# Minibinder mutants against 4-hydroxybenzoyl-CoA thioesterase

The target was 4-hydroxybenzoyl-CoA thioesterase from Nocardiaceae.

Target sequence: MRTLECEVDETWIDINDHMNAQYYGIVVYRAHAAFTDALGLGDDYVRQTGFGKVVVQSAMTYEREVRRGTSLAVDSWLLGVDAKRLHFFHEVRTLGDRTRVAVSEQLDLHVDLETRRTTPMPPDVRTRLTRFAAEQGEAGLPDGVGRTIRFPRN

Starting minibinder: GFRLSRLRVTVKVDPLEPNALAPVNAKNPDLGAYIFVIVRILALEGDRATVRVTVFQPEDAVTVFAPATPDRERGTVTVEVEGLESN

Computed backbone of the complex, before any changes:
């Protein structure tokens, strides 16, 4: 699913005329926020349930340097869920030639924001997220899925 | 549950192309509540689309195939689904 399109900001470019690695993280963060909002885990979810999510593991793999003036796109997948965990994959490409420049895996925990403890997702939430992940998987998954974060199936 | 005679959903799909999948948290005007919906583009032909729509209830889901109206300028599809029942 396309979750972000952006232009590389001039302030993101280092002295070597390449995008600084930390701004790949910012791009993925923005995409992840948009993706989880689209999955119904955004502000309205927090307001209605008092539940949220927190990142507990993330990994970024940098595959290509990005030059000044490049436009980027992020595609995002929900790889799987269990009672308390959500496993994500993000793919960063250039818009023009679709060169893959980075990938990110992320593991989030579902939490009760009042008690600050992990809590199982409501069954209806888990069911719809499981269905969405299955439907994304039907279209095929990008190369590199599951290489950096271990997520036991079921 | 509440009986819902019709659901109208407009969802952003990017890129707007066959096999694209988009979730949306649609507000149900009859209940004042959100309903989670998954839309998959099956076909795009001129000013018409065919979509698969999965509508989620608390513990259940209904899948229908429906015509939809694409808006290529906005990158959206609009679908109406009839005869749904809210659990």
């Amino acid at each position: 699913m396309r979750t972000l399109e952006c232009e590389v900001d001039e302030t993101w470019i280092d002295i070597n005329d390449h995008m600084n690695a930390q701004y790949y993280g910012i791009v993925v963060y923005r995409a992840h926020a948009a993706f989880t909002d689209a999955l119904g885990l955004g502000d309205d979810y927090v307001r209605q349930t008092g539940f949220g999510k927190v990142v507990v593991q993330s990994a970024m793999t940098y595959e290509r340097e990005v030059r000044r003036g490049t436009s980027l796109a992020v595609d995002s997948w929900l790889l799987g869920v269990d009672a308390k965990r959500l496993h994500f994959f993000h793919e960063v490409r250039t818009l023009g030639d679709r060169t893959r420049v980075a990938v990110s895996e992320q593991l989030d925990l579902h939490v009760d924001l009042e008690t600050r403890r992990t809590t199982p997702m409501p069954p209806d939430v888990r069911t719809r997220l499981t269905r969405f992940a299955a439907e994304q998987g039907e279209a095929g998954l990008p190369d590199g899925v599951g290489r950096t974060i271990r997520f036991p199936r079921n | 549950g509440f009986r819902l005679s019709r659901l109208r959903v407009t969802v952003k799909v990017d890129p707007l192309e066959p096999n694209a999948l988009a979730p949306v948290n649609a507000k149900n005007p009859d209940l004042g509540a959100y309903i989670f919906v998954i839309v998959r583009i099956l076909a795009l032909e001129g000013d018409r689309a065919t979509v698969r729509v999965t509508v989620f209830q608390p513990e259940d889901a209904v899948t229908v195939f429906a015509p939809a109206t694409p808006d290529r300028e906005r990158g959206t599809v609009t679908v109406e689904v009839e005869g749904l029942e809210s659990n």

All structures and binding outcomes here were predicted by computation, and none was measured at the bench.

## p.Pro58Gly

This replacement counted as a predicted upgrade to binding over the starting design. In a binder loop, Gly58 only grazed target Asp124, as Pro58 had. Elsewhere, binder Glu59 settled against target Pro123, and binder Ile38 against target Glu135. Glycine's backbone freedom may have let the loop sit more comfortably. The mutant became the current lead.

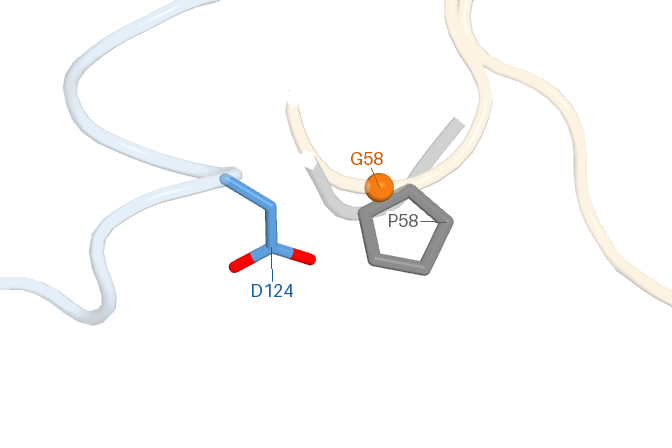
The p.Pro58Gly site beside target Asp124, with the old residue gray, the new one orange and the target blue. In every panel, a dashed line is a polar contact in that particular model; the text goes by what most predictions agree on, which may be fewer bonds.

## p.Pro23Trp

Against the target, p.Pro23Trp was predicted to perform far worse than the current lead. Pro23, on binder strand 2, had nestled among target Met1, Ala38, Leu39 and Phe132. Tryptophan kept these partners, reached target Arg128 and hydrogen-bonded to the Ala38 backbone. Although salt bridges formed elsewhere, binder Phe36 lost target Leu39, and binder Asp14 lost its backbone hydrogen bond with target Arg2. The bulky ring probably displaced its neighbours, and Pro23 stayed.

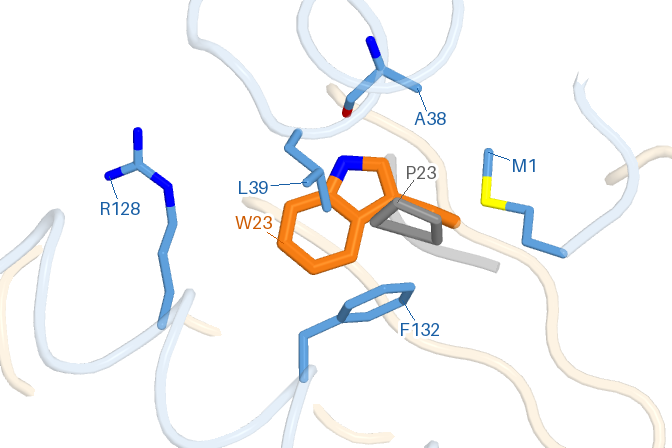
The p.Pro23Trp site with target Met1, Ala38, Leu39, Arg128 and Phe132.

## p.Phe36Lys

With p.Phe36Lys made, recognition of the target was expected to deteriorate sharply. Phe36, on binder strand 3, had rested against target Leu39 and Arg128, whereas the mutant could not be placed reliably. Lysine presumably gave up nonpolar packing while bringing a positive charge near the arginine. The replacement was dropped.

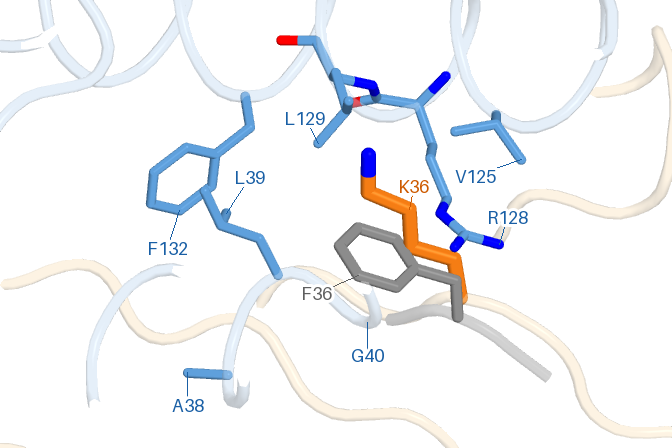
The p.Phe36Lys mutant overlaid on the earlier pose, near target Leu39, Arg128 and Phe132.

## p.Glu59Pro

Relative to the current lead, p.Glu59Pro made a poorer predicted binder. Binder loop residue Glu59 had lain against target Pro123, but proline only brushed target Asp124, and binder Ile38 parted from target Glu135. Both contacts that had arrived with Gly58 were thus gone, perhaps because proline stiffened the loop again. Glu59 was retained.

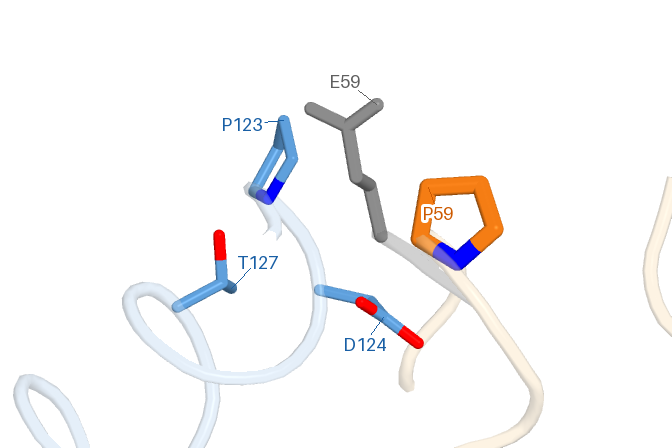
The p.Glu59Pro site with target Pro123, Asp124 and Thr127.

## p.Pro15Glu

Quick pass on p.Pro15Glu: it seemed to hurt predicted binding badly. In a binder loop, Pro15 had skimmed target Arg2, and glutamate made an equally faint contact with target Arg98. Binder Arg40 gained a salt bridge to target Glu135, but binder Ile38 lost that residue, and the backbone hydrogen bond between binder Asp14 and target Arg2 disappeared. Proline may have mattered by holding the loop in shape, and it was kept.

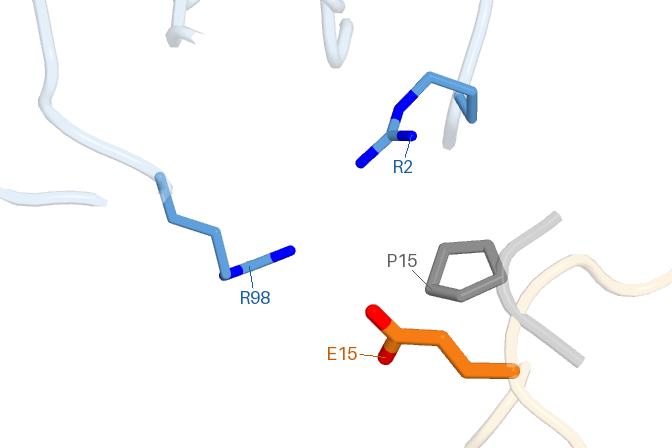
The p.Pro15Glu site with target Arg2 and Arg98.

## p.Leu21Val

Entry note: the p.Leu21Val mutant was modelled as binding more tightly than the current lead. On binder strand 2, valine met the same target residues as leucine: Phe132, Glu135 and Gln136. The contacts therefore did not explain the gain, although valine's preference for strands may have helped. This mutant became the current lead.

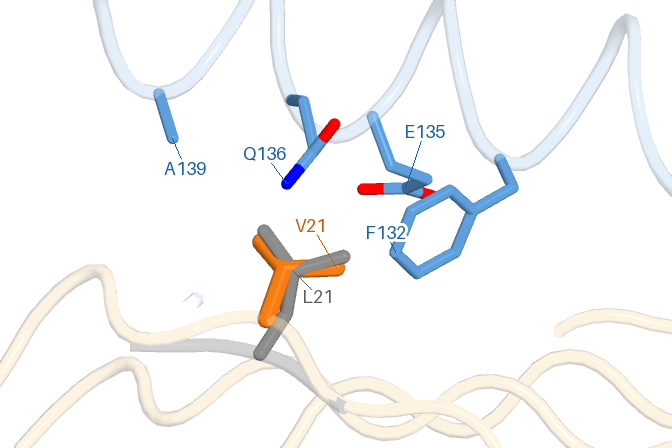
The p.Leu21Val site with target Phe132, Glu135, Gln136 and Ala139.

## p.Tyr34Pro

The p.Tyr34Pro replacement amounted to an upgrade in computed binding. Tyr34, on binder strand 3, had hydrogen-bonded to target Asp44 in the starting design but had no lasting partner in the current lead. Proline had none either. However, binder Asn25 gained a hydrogen bond to the backbone of target Ala38, suggesting an indirect effect through the binder's shape. Pro34 was carried forward.

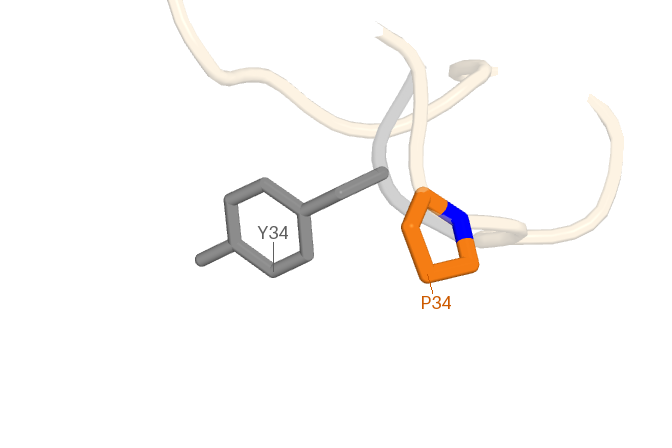
The p.Tyr34Pro site, with no target residue near enough to be drawn.

## p.Ala49Val + p.Thr63Asp + p.Thr69Pro

Against the target, this triple mutant was predicted to perform about on par with the current lead. Binder positions 49 (strand 4) and 69 (strand 5) had no stable target contact before or after. At position 63 on strand 5, aspartate turned a hydrogen bond with target Arg131 into a salt bridge. Meanwhile, binder Asp14 lost its backbone bond to target Arg2, and binder Arg40 stopped packing against target Glu138 and Ala139. Gains and losses may have cancelled, and none of the three replacements was kept.

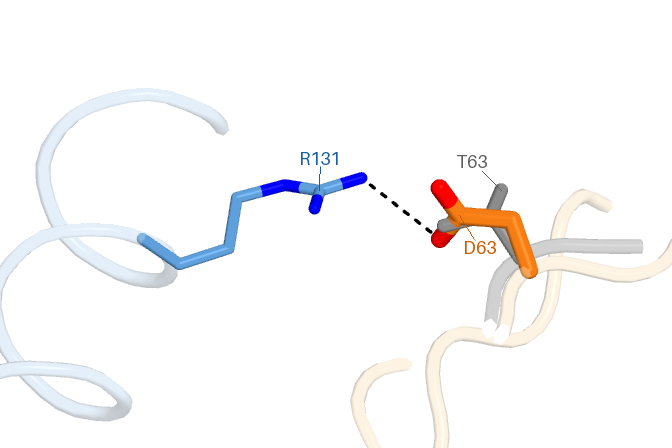
The p.Thr63Asp site with target Arg131.

## p.Phe65Thr + p.Pro67Thr + p.Gly75Lys

With these three replacements made, recognition of the target was expected to improve. Positions 65 and 67, on binder strand 5, formed no persistent target contact in either version. On strand 6, Lys75 just reached target Glu5, which glycine had not. Threonines suit strands, and lysine complements a nearby acid, but the sparse contacts explained little and no single replacement could be credited. All three entered the current lead.

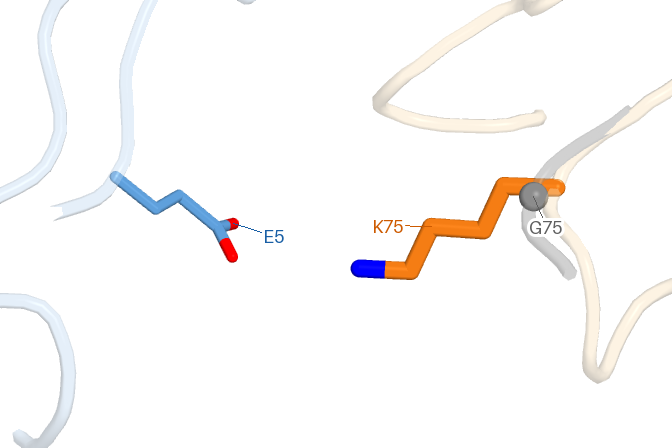
The p.Gly75Lys site with target Glu5.

## p.Arg52Ala

Relative to the current lead, p.Arg52Ala gave a roughly equivalent predicted binder. Arg52, on binder strand 4, had formed salt bridges with target Glu135 and Glu138 while lying near the like charge of target Arg131. Alanine engaged none of them, and binder Asn19, Val21 and Arg40 lost packing with target Ala139, Gln136 and Glu138, respectively. Relief of the repulsion may have offset these losses. Arg52 remained.

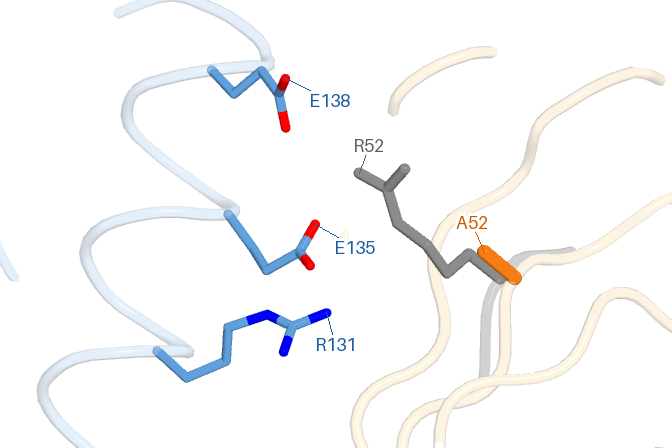
The p.Arg52Ala site with target Arg131, Glu135 and Glu138.

## p.Asp14Thr

Quick pass on p.Asp14Thr: it seemed neutral for predicted binding. In this binder loop, threonine preserved the backbone hydrogen bond and packing with target Arg2. It gave up aspartate's salt bridge to that arginine but also removed a negative charge near target Glu5, plausibly an even trade. The current lead kept Asp14.

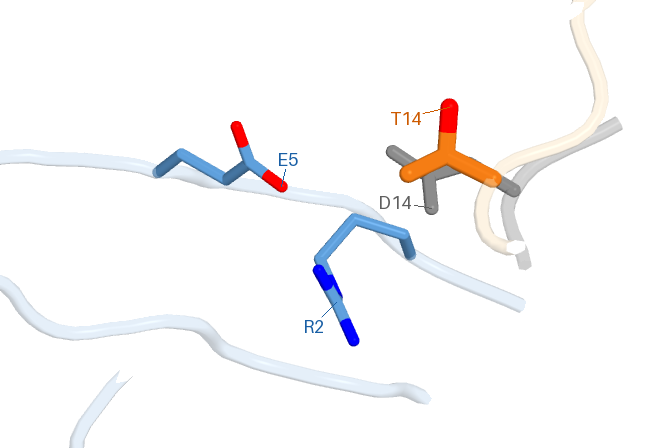
The p.Asp14Thr site with target Arg2 and Glu5.

## p.Phe56Gln

Entry note: the p.Phe56Gln mutant was predicted to bind far less tightly than the current lead. Phe56, on binder strand 4, had lain across Thr127, Arg128 and Arg131 of a target helix. With glutamine, no dependable arrangement of the complex emerged. Arginine offers a nonpolar stalk and a flat charged group, both good partners for an aromatic ring, and a smaller polar amide probably could not stand in. Phe56 stayed.

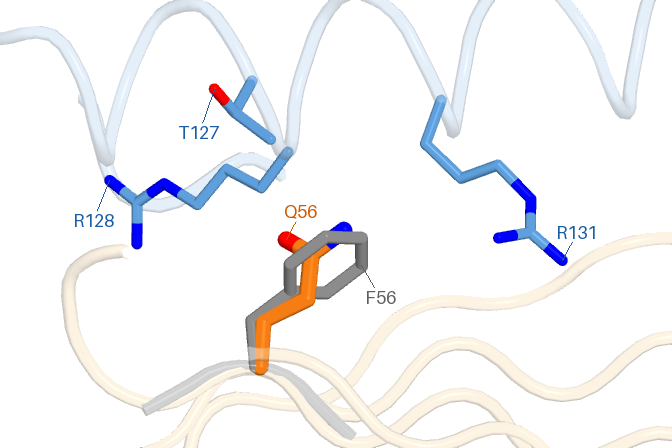
The p.Phe56Gln mutant overlaid on the earlier pose, with target Thr127, Arg128 and Arg131.

## p.Asn19Glu + p.Phe36Trp + p.Arg40Ile

Together, these replacements were a large downgrade to computed binding. Binder Asn19 (strand 2) had touched target Ala139. On strand 3, Phe36 had covered target Leu39 and Arg128, and Arg40 had paired with target Glu135 and Glu138. The mutant's placement was too uncertain to read new contacts. An added acid near those glutamates, an oversized ring or lost salt bridges could each have contributed, and the whole set was discarded.

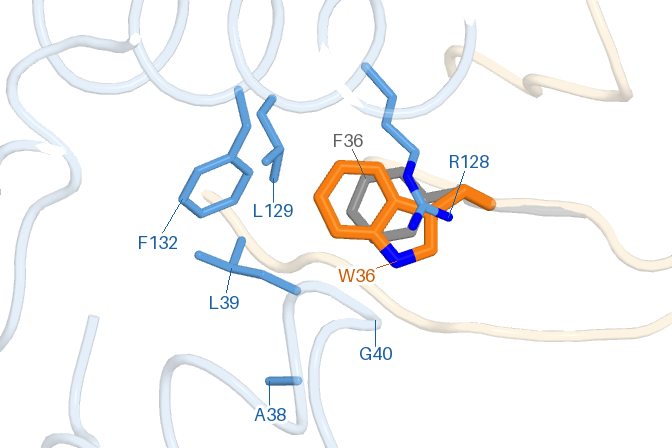
The p.Phe36Trp site overlaid on the earlier pose, near target Leu39, Arg128 and Phe132.

## p.Arg52Lys

Against the target, p.Arg52Lys performed about as well as the current lead in the predictions. Lysine on binder strand 4 packed against target Glu135 and kept that salt bridge, but lost the one to target Glu138 and no longer crowded target Arg131 with like charge. Together with the alanine result, this suggested a tolerant position. The replacement was not adopted.

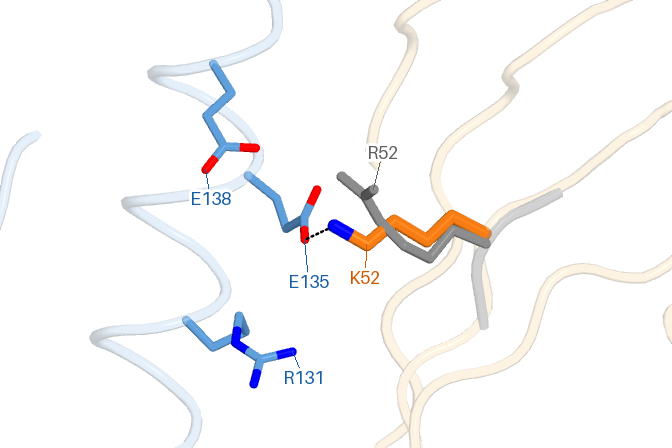
The p.Arg52Lys site with target Arg131, Glu135 and Glu138.

## p.Arg40Glu

With p.Arg40Glu made, recognition of the target was expected to deteriorate greatly. Arg40, on binder strand 3, had formed salt bridges with target Glu135 and Glu138 and leaned on Glu138 and Ala139. The mutant yielded no trustworthy complex, most likely because the reversed charge turned attraction into repulsion. Arg40 was retained.

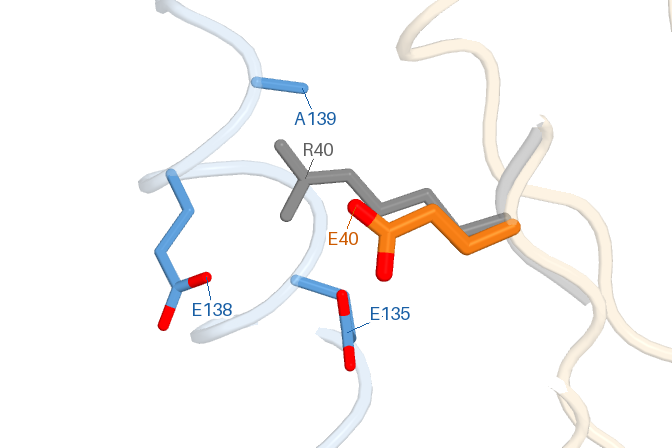
The p.Arg40Glu mutant overlaid on the earlier pose, with target Glu135, Glu138 and Ala139.

## The resulting design and the target's preferences

The best design carried p.Leu21Val + p.Tyr34Pro + p.Pro58Gly + p.Phe65Thr + p.Pro67Thr + p.Gly75Lys. Its predicted binding was far better than that of the start, and its interface was modelled with confidence.

Final minibinder: GFRLSRLRVTVKVDPLEPNAVAPVNAKNPDLGAPIFVIVRILALEGDRATVRVTVFQGEDAVTVTATATPDRERKTVTVEVEGLESN

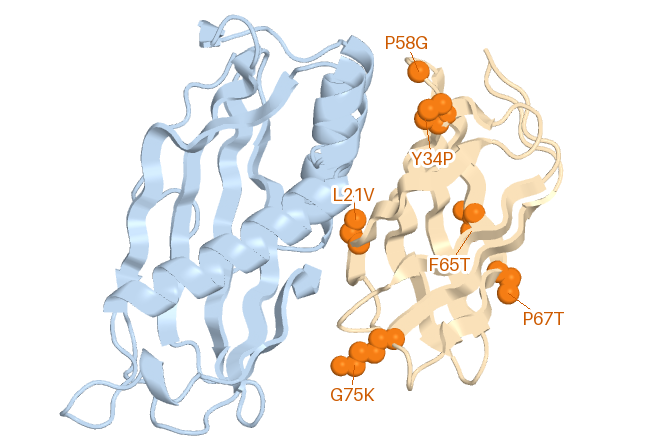
The whole final complex, with the target pale blue, the binder pale orange and side chains differing from the start as orange spheres.

The predictions favored a nonpolar binder sheet laid against the target's helices. Phenylalanine suited binder position 36, against target Leu39 and Arg128, and position 56, against target Thr127, Arg128 and Arg131. Compact Val21 and Pro23 joined Ile38, which was never varied, around target Phe132. Beside this patch, the predictions favored a positive side chain at binder position 40, facing target Glu135 and Glu138. Salt bridges from binder positions 14 and 52 appeared dispensable.

Around that core, they favored Pro15, Pro34, Gly58 and Glu59 in the binder, probably in part for backbone shape, along with Thr65, Thr67 and Lys75 as a group. They argued against a bulky ring at 23, lysine at 36, glutamine at 56, glutamate at 15 or 40, and proline at 59.